Designing a minibinder for an antibiotic biosynthesis monooxygenase family protein from Rhodobacterales

Target sequence: MTKAAEIVTFRLKPEATPDAFRAAMDTMQPFVDRHGGVISRTLSCDDTGLWTDHILWESLEAAQSLAAQFMEAPETQAARDLIDGPTVEMRHAMVHMQKG

Starting 70-residue binder: MSEEEREEENLREILREVEEYFGGDDEAREIARRFFERYLERNGGKGLSENDLDIFKKWLRNYLEQYLSQ

The two are predicted to dock like this:
Amino acid sequence: MTKAAEIVTFRLKPEATPDAFRAAMDTMQPFVDRHGGVISRTLSCDDTGLWTDHILWESLEAAQSLAAQFMEAPETQAARDLIDGPTVEMRHAMVHMQKG
Amino acid sequence: MSEEEREEENLREILREVEEYFGGDDEAREIARRFFERYLERNGGKGLSENDLDIFKKWLRNYLEQYLSQ
């Protein structure tokens, strides 16, 4: 079974702070843990304010399963409220090489 | 207004997104409708806010791009 990368980019709403967003992302962790399948996750932000949530998944199926439930999970509401929805871009890709 | 009106507006916007990116593909429209109906069932018939609708549409586009390319 081939590993999959999930790459989500977005901006936050003007009233959001990085600290508030990181706390909201921590709040969803129990939801993420229940689903399983995450190998690693890196949340980053560049100097223009563009956030990237890069998740390495055990399989594409695992990634798609969690993504399908994201909107309905109460644990994700805090993060969803801080994200500027129109700016979200999302993709999945099969992993061809991983080092480190 | 009413939950029915909000639900109808949500579905209209979702199908407009599908039309824009996948044209008249009947399978894409049916999949999109099924996902939205499933969301409503799981959320007690409560529709999506404007912000959440935008997020839902981005996820749906990504899912359909992957699914239809298989």

All structures were computed models, and every binding outcome was a prediction drawn from them rather than a measurement.

1. Applied to the starting binder, Arg42Lys and Asp52Ser were predicted to be detrimental to binding. In the binder's second helix, Lys42 preserved arginine's salt bridge to target Glu72. In the third helix, Ser52 offered only a hydrogen bond to target Arg80, where aspartate had formed a salt bridge and leaned against target Met71 and Arg80. Binder Lys58 and Arg61 also lost their salt bridges to target Glu89. These losses may have contributed, and the starting binder remained the working design.

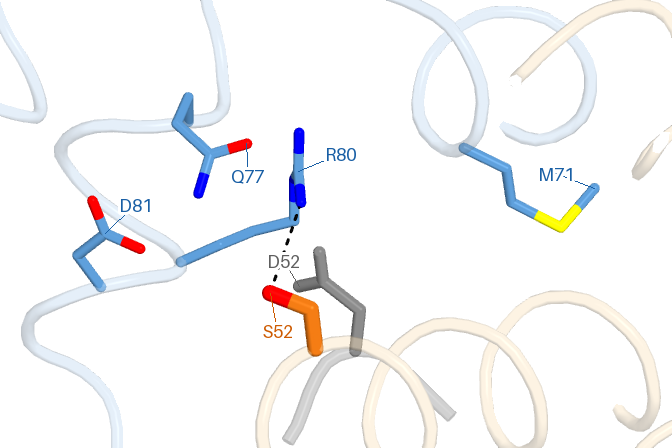
Asp52Ser beside target Met71, Gln77, Arg80 and Asp81, with the old side chain gray, the new one orange and target residues blue. The close-ups each come from a single predicted structure, whose polar contacts are dashed; the description keeps to bonds found in a majority of the models.

2. With Tyr39Trp and Asn62Ile, predicted affinity fell below that of the working design. Trp39 rested on target Met71, as tyrosine had. Ile62 still lay against target Met90 and Arg91 and touched His92, but its hydrocarbon side chain could not reproduce asparagine's hydrogen bond to that histidine. Binder Gln66 also lost its bond to the His92 backbone, suggesting that this strand of the target favored polar partners.

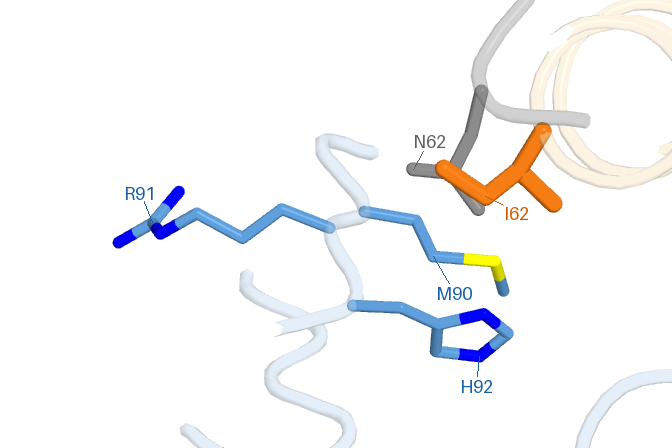
Asn62Ile beside target Met90, Arg91 and His92.

3. The binder with Arg42His and Asp52Gln was expected to match the working design. His42 touched target Glu72 without a salt bridge, while Gln52 left target Met71 and Arg80 to hydrogen-bond with Asp81. Binder Arg38 gained contacts with target Ala68 and Glu72, perhaps compensating. Neither original salt bridge appeared indispensable, but the changes offered no advantage and were not kept.

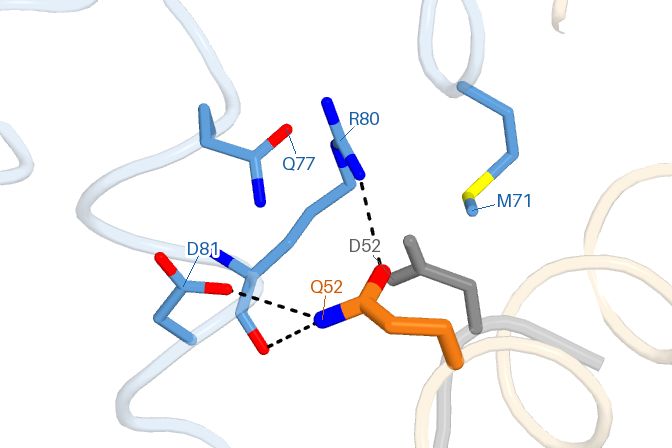
Asp52Gln with target Met71, Gln77, Arg80 and Asp81.

4. The Leu48Phe and Asn51Lys mutant's modeled binding fell far short of the working design's. No reliable bound arrangement emerged. Binder Leu48, in a loop, had only grazed target Met71, whereas Asn51 had hydrogen-bonded to the backbone of target Arg80, Ile83 and Gly85. A long, charged lysine would struggle to reproduce the geometry of that short amide, making it the likelier cause.

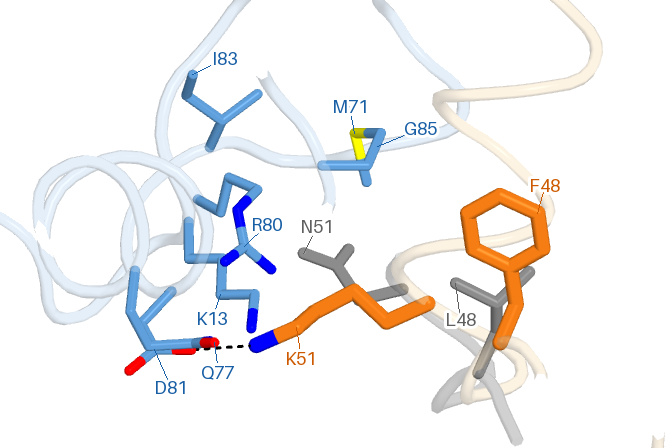
Asn51Lys and Leu48Phe near target Lys13, Met71, Arg80, Ile83 and Gly85.

5. The predicted consequence of Asn51Tyr and Lys58Arg was greatly weakened binding. The model could not place this mutant with confidence. Binder Lys58 had hydrogen-bonded to the backbone of target Pro86 and Val88 and formed a salt bridge with Glu89. Arginine conserved the charge with a broader tip, while tyrosine put a bulky ring in place of the Asn51 amide. Either could have disturbed the backbone bonds.

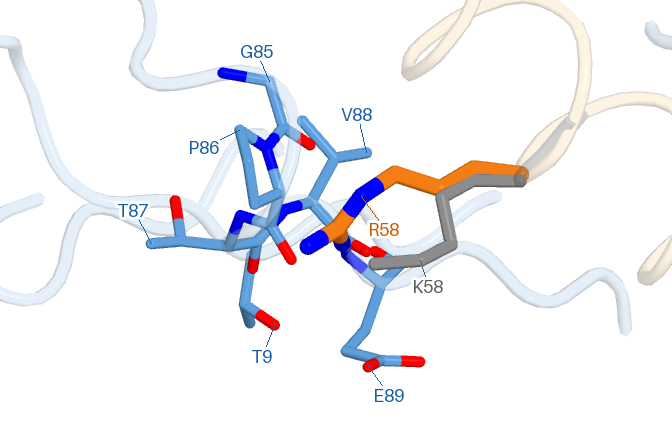
Lys58Arg, laid onto the earlier design's pose, near target Pro86, Val88 and Glu89.

6. Together, Asn51Asp and Asp52Leu were predicted to be severely detrimental to binding. The binder's position on the target became uncertain. Aspartate is nearly the shape of asparagine, but its carboxylate cannot donate hydrogen bonds to backbone carbonyls, so size alone was probably insufficient at binder position 51. Leu52 also removed the charge that had paired with target Arg80.

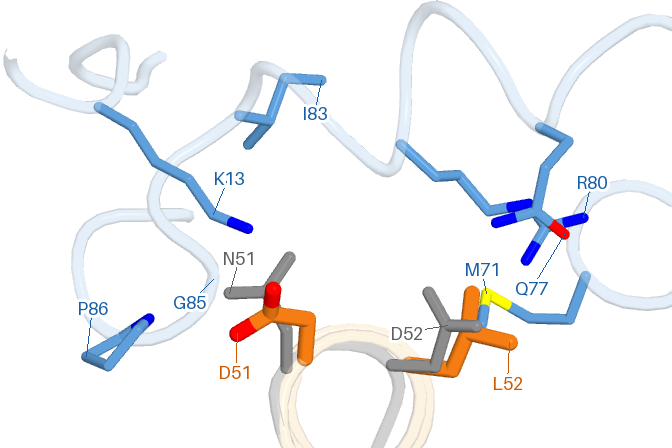
Asn51Asp and Asp52Leu, overlaid on the earlier design's pose, near target Met71, Arg80, Ile83 and Gly85.

7. With Asn51Met and Phe56Leu, computed affinity dropped far below that of the working design. Again there was no dependable complex to inspect. Binder Phe56 had merely brushed target Met71, although shrinking it could have affected the binder's own core. Methionine could not replace the Asn51 hydrogen bonds, and their loss was the explanation shared with mutants 4 to 6.

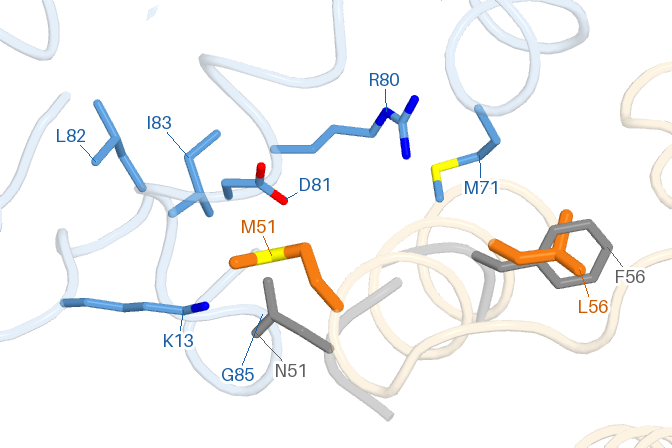
Asn51Met and Phe56Leu, laid onto the earlier design's pose, near target Met71, Arg80, Ile83 and Gly85.

8. The binder with Ile55Arg and Gln70Glu was predicted to underperform the working design by a wide margin. It found no well-defined placement. Gln70, at the binder's end, had made no lasting contact, but Ile55 had nestled against target Met71, Arg80 and Gly85. Arginine there would bring a long, positive side chain into a close-packed site beside the target's own arginine, a plausible source of crowding and repulsion.

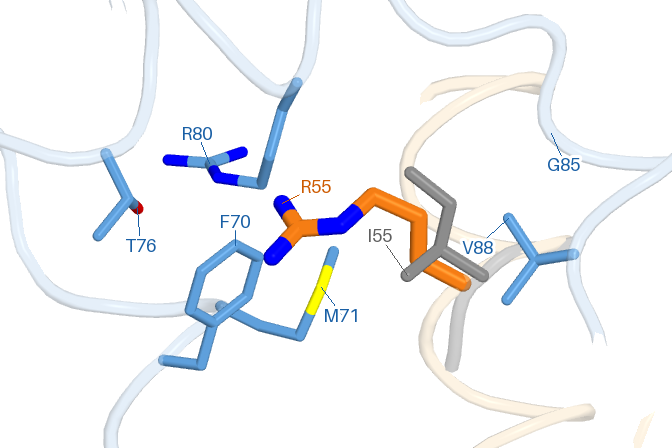
Ile55Arg, overlaid on the earlier design's pose, among target Phe70, Met71, Arg80, Gly85 and Val88.

9. The Asn51Tyr and Asn62Val mutant's predicted binding lagged far behind the working design's. Its docking was unresolved. The changes removed the amides that had bonded to the target backbone around Ile83 and to target His92. Tyr51 had now accompanied a large decline with two different partners, strengthening the case for asparagine there, though Val62 may have added to the cost.

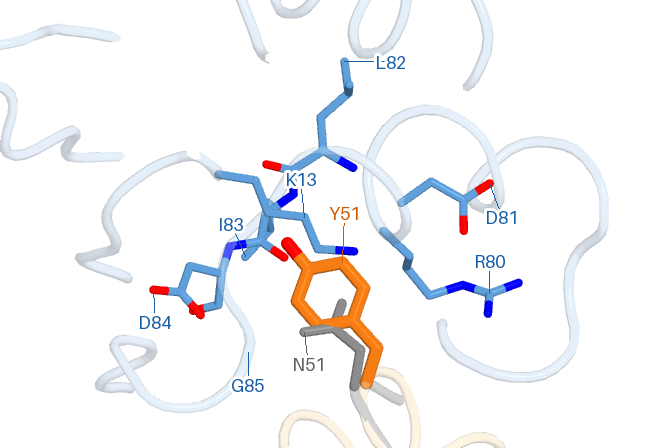
Asn51Tyr, laid onto the earlier design's pose, beside target Arg80, Ile83, Asp84 and Gly85.

10. The modeled consequence of Phe35Trp and Arg42Tyr was strengthened binding. Binder Phe35 had made no consistent contact, but the larger tryptophan reached from the second helix to target Ala67 and Ala68, whose small side chains leave room for a flat ring. Tyr42 lay against target Glu72 without arginine's salt bridge, and binder Phe56 settled onto target Met71. The added nonpolar contact may have outweighed the loss of salt bridges to target Glu72 and Glu89, though neither change was tested alone. This mutant became the working design.

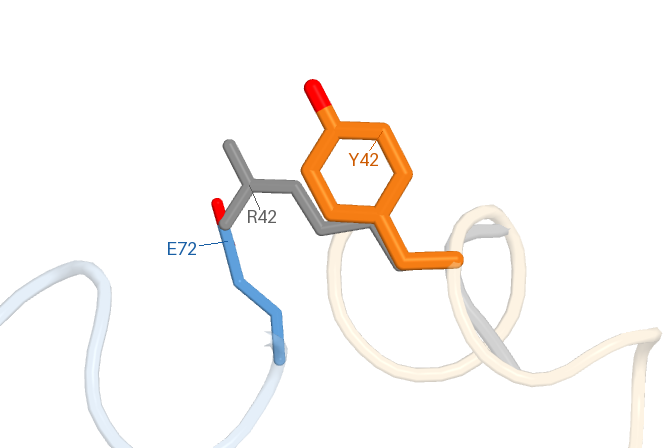
Arg42Tyr beside target Glu72, with the old binder laid onto the new pose.

11. Applied to this new binder, Arg38His and Ile55Met were predicted to be strongly detrimental to binding. His38 made a hydrogen bond to target Glu72 in place of arginine's salt bridge. Met55 still touched target Met71 and Arg80 but traded Gly85 for Ile83 and Val88, and binder Trp35 slipped off target Ala67. The longer, more flexible methionine may have seated the helix less well than branched isoleucine.

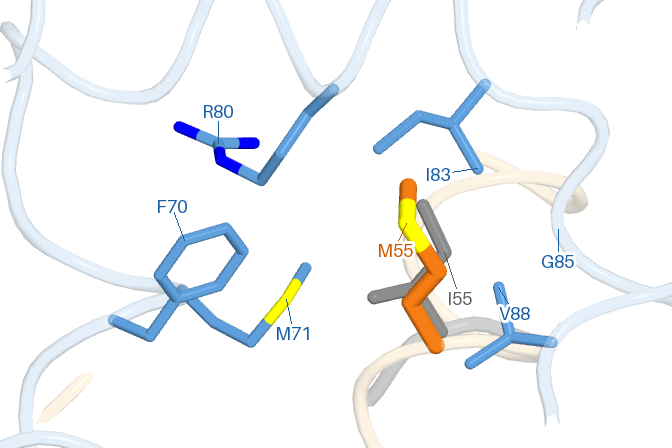
Ile55Met among target Met71, Arg80, Ile83, Gly85 and Val88.

12. With Asp52Arg and Lys58Arg, expected affinity sank far below that of the working design. No trustworthy complex was obtained. Binder Asp52 had paired with target Arg80 and hydrogen-bonded to Gln77, so reversing its charge could have turned attraction into repulsion, despite the nearby target Asp81. Arg58 had also been present in mutant 5, however, and disruption of lysine's backbone bonds was another possible cause.

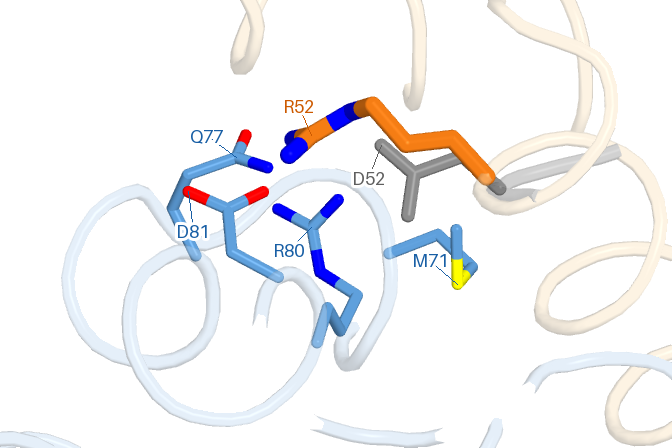
Asp52Arg, overlaid on the earlier design's pose, near target Met71, Gln77, Arg80 and Asp81.

13. The binder with Arg38Gln and Tyr42Arg was predicted to equal the working design. Gln38 gave up the salt bridge to target Glu72 and only skimmed that residue and Ala68, while Arg42 touched Glu72 as tyrosine had. This tolerance pointed toward Met55 as the main liability in mutant 11 and Trp35 as the main asset in mutant 10, without proving either. The working design was unchanged.

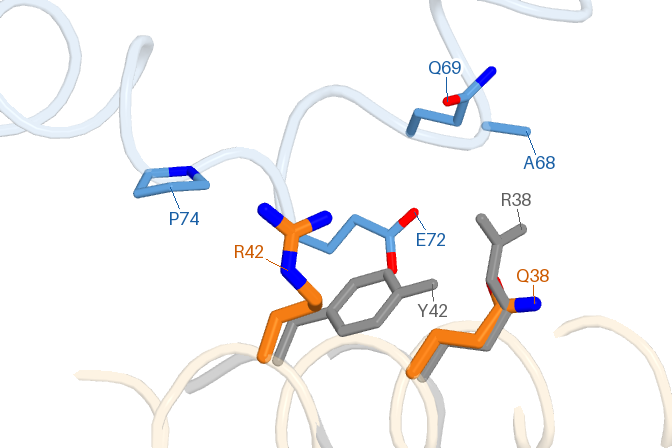
Arg38Gln and Tyr42Arg near target Ala68, Gln69, Glu72 and Pro74.

14. The Asp52Pro and Phe56Lys mutant's computed binding was far poorer than the working design's. The model settled on no convincing arrangement. Proline removed the charge facing target Arg80 and could have distorted the binder's helix next to Asn51. Lysine replaced a ring lying on target Met71 with a charged side chain poorly suited to that nonpolar surface.

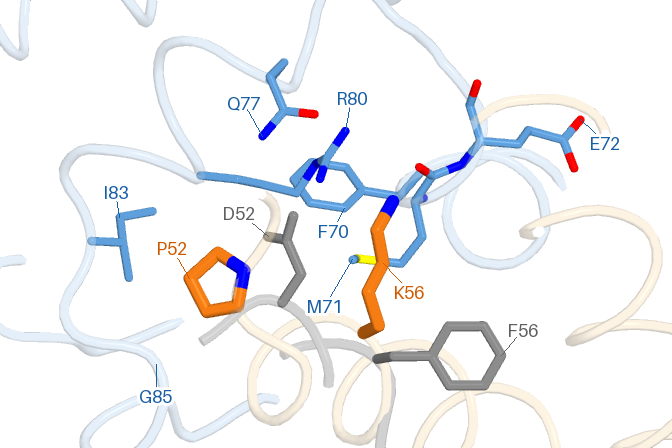
Asp52Pro and Phe56Lys, laid onto the earlier design's pose, near target Met71, Gln77 and Arg80.

15. The predicted consequence of Leu40Val and Trp59Val was stronger binding. Binder position 40 made no sustained target contact with either side chain. Trp59 had touched target Val8, Ala67, Phe70, Val88 and Met90, whereas Val59 kept only Ala67 and Met90, so the contacts did not explain the gain. A smaller residue may have eased crowding, or Val40 may have adjusted the binder's internal packing. Both changes were carried into the working design.

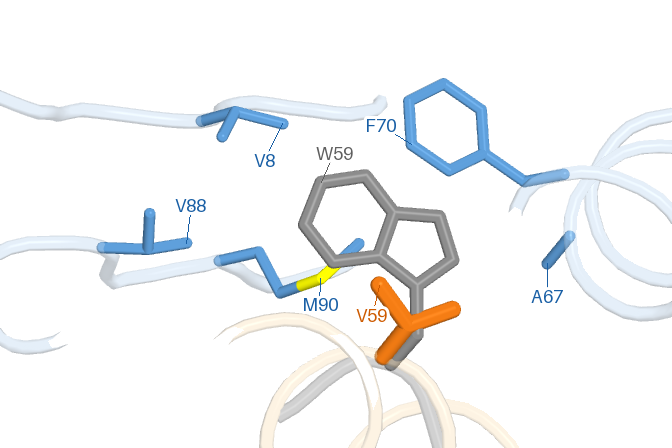
Trp59Val among target Val8, Ala67, Phe70, Val88 and Met90.

16. In this background, Asp52Glu and Asp54Ala were predicted to be neutral for binding. Glu52 retained the salt bridge to target Arg80 and gained a hydrogen bond to Gln77, but lost the packing on Met71 and remained near the like-charged Asp81. Ala54 rested against target Gly85 and Pro86 just as aspartate had, suggesting that this contact needed no charge. Neither change was adopted.

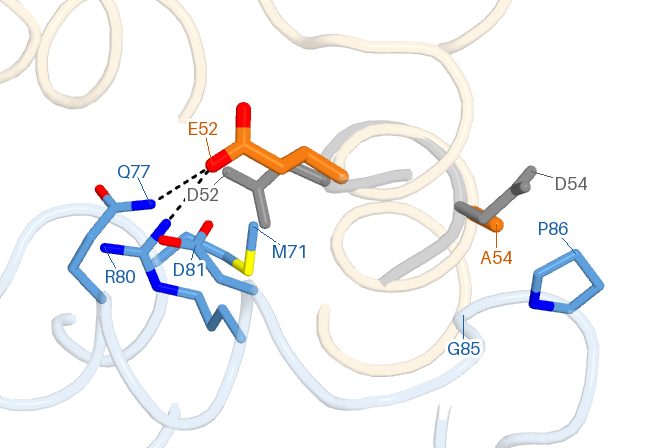
Asp52Glu and Asp54Ala near target Gln77, Arg80, Asp81, Gly85 and Pro86.

17. With Asp52Glu and Ile55Leu, predicted affinity diminished relative to the working design. Glu52 again paired with target Arg80, while Leu55 kept target Met71 and Arg80 but exchanged Gly85 for Val88. Binder Asn51 lost its bond to the Arg80 backbone, and binder Val59 left target Met90. Since Glu52 had been tolerated in mutant 16, leucine's different branching was the more probable cause.

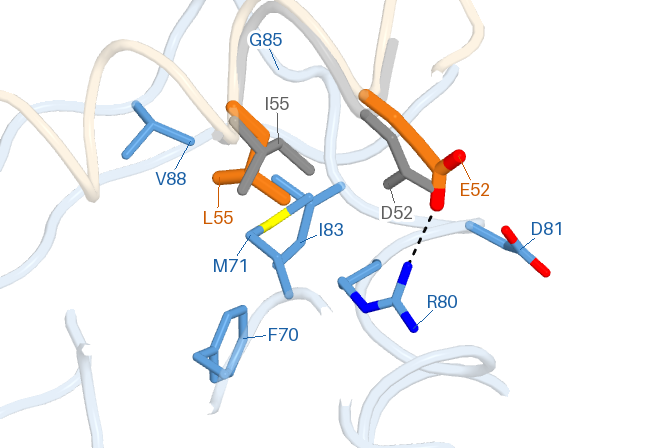
Ile55Leu and Asp52Glu among target Met71, Arg80, Asp81, Gly85 and Val88.

18. The binder with Tyr42Ala and Asp52Glu was expected to bind about as well as the working design. Even alanine maintained contact with target Glu72, so the ring at binder position 42 seemed dispensable. Glu52 held its salt bridge to target Arg80. Binder Asn51 again lost its bond to the Arg80 backbone, suggesting that this loss alone had not accounted for mutant 17. The working design stayed as it was.

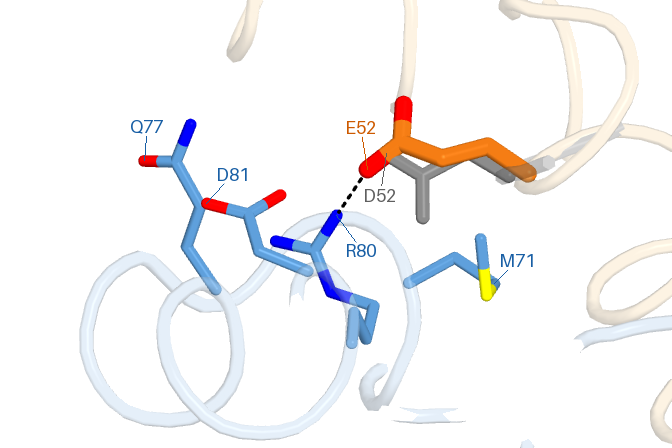
Asp52Glu with target Met71, Gln77, Arg80 and Asp81.

19. The Tyr42Arg and Ile55Met mutant's modeled binding trailed the working design's. Arg42 restored a salt bridge to target Glu72, and Met55 added target Ile83 and Val88 to all of isoleucine's contacts, so no lost contact explained the decline. Arg42 had been tolerated in mutant 13, whereas Met55 had also accompanied a decline in mutant 11. Shape probably mattered more than reach at binder position 55.

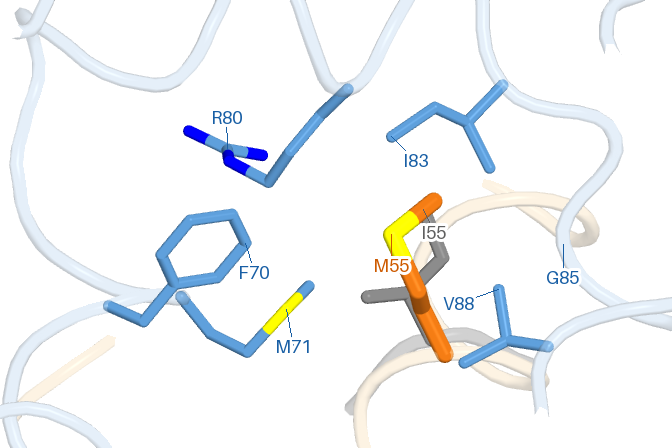
Ile55Met beside target Phe70, Met71, Arg80, Ile83, Gly85 and Val88.

The best design overall was mutant 15, which carried Phe35Trp, Leu40Val, Arg42Tyr and Trp59Val. It was predicted to bind far better than the starting binder, through a confidently modeled interface.

Final sequence: MSEEEREEENLREILREVEEYFGGDDEAREIARRWFERYVEYNGGKGLSENDLDIFKKVLRNYLEQYLSQ

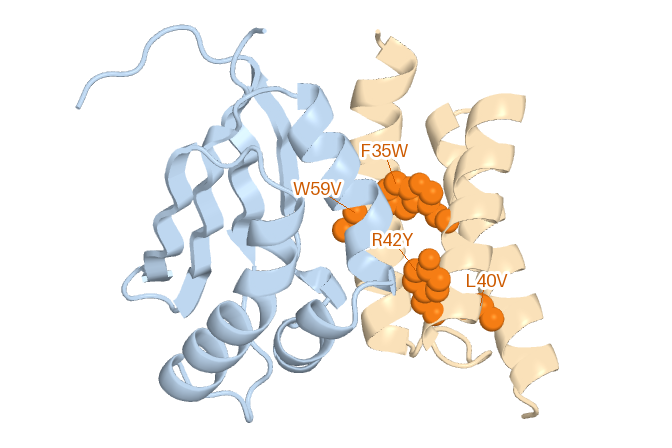
The whole final complex, with the target pale blue, the binder pale orange and side chains that differ from the start shown as orange spheres.

For this target, the predictions favored a binder that combined backbone hydrogen bonds with well-fitted nonpolar side chains. Because changes came in pairs, each individual preference was an inference. The clearest were for the amide of binder Asn51, bonded to the backbone of target Arg80, Ile83 and Gly85, and for branched Ile55 against target Met71, Arg80 and Gly85. Every mutant that replaced either fared worse. Binder Lys58 at the backbone of target Pro86 and Val88, and Asn62 at target His92, also appeared worth keeping.

Around these, the models favored a large ring at binder position 35 over target Ala67 and Ala68, aromatic residues at 39 and 56 against target Met71, and a compact valine at 59, accompanied by Val40, near target Ala67 and Met90. Binder position 52, facing target Arg80, accepted aspartate, glutamate or glutamine, while positions 38, 42 and 54 showed some freedom. The predictions argued against replacing Asn51 or Ile55 and, less firmly, against arginine at 58, hydrocarbon side chains at 62, lysine at 56, and leucine, arginine or proline at 52.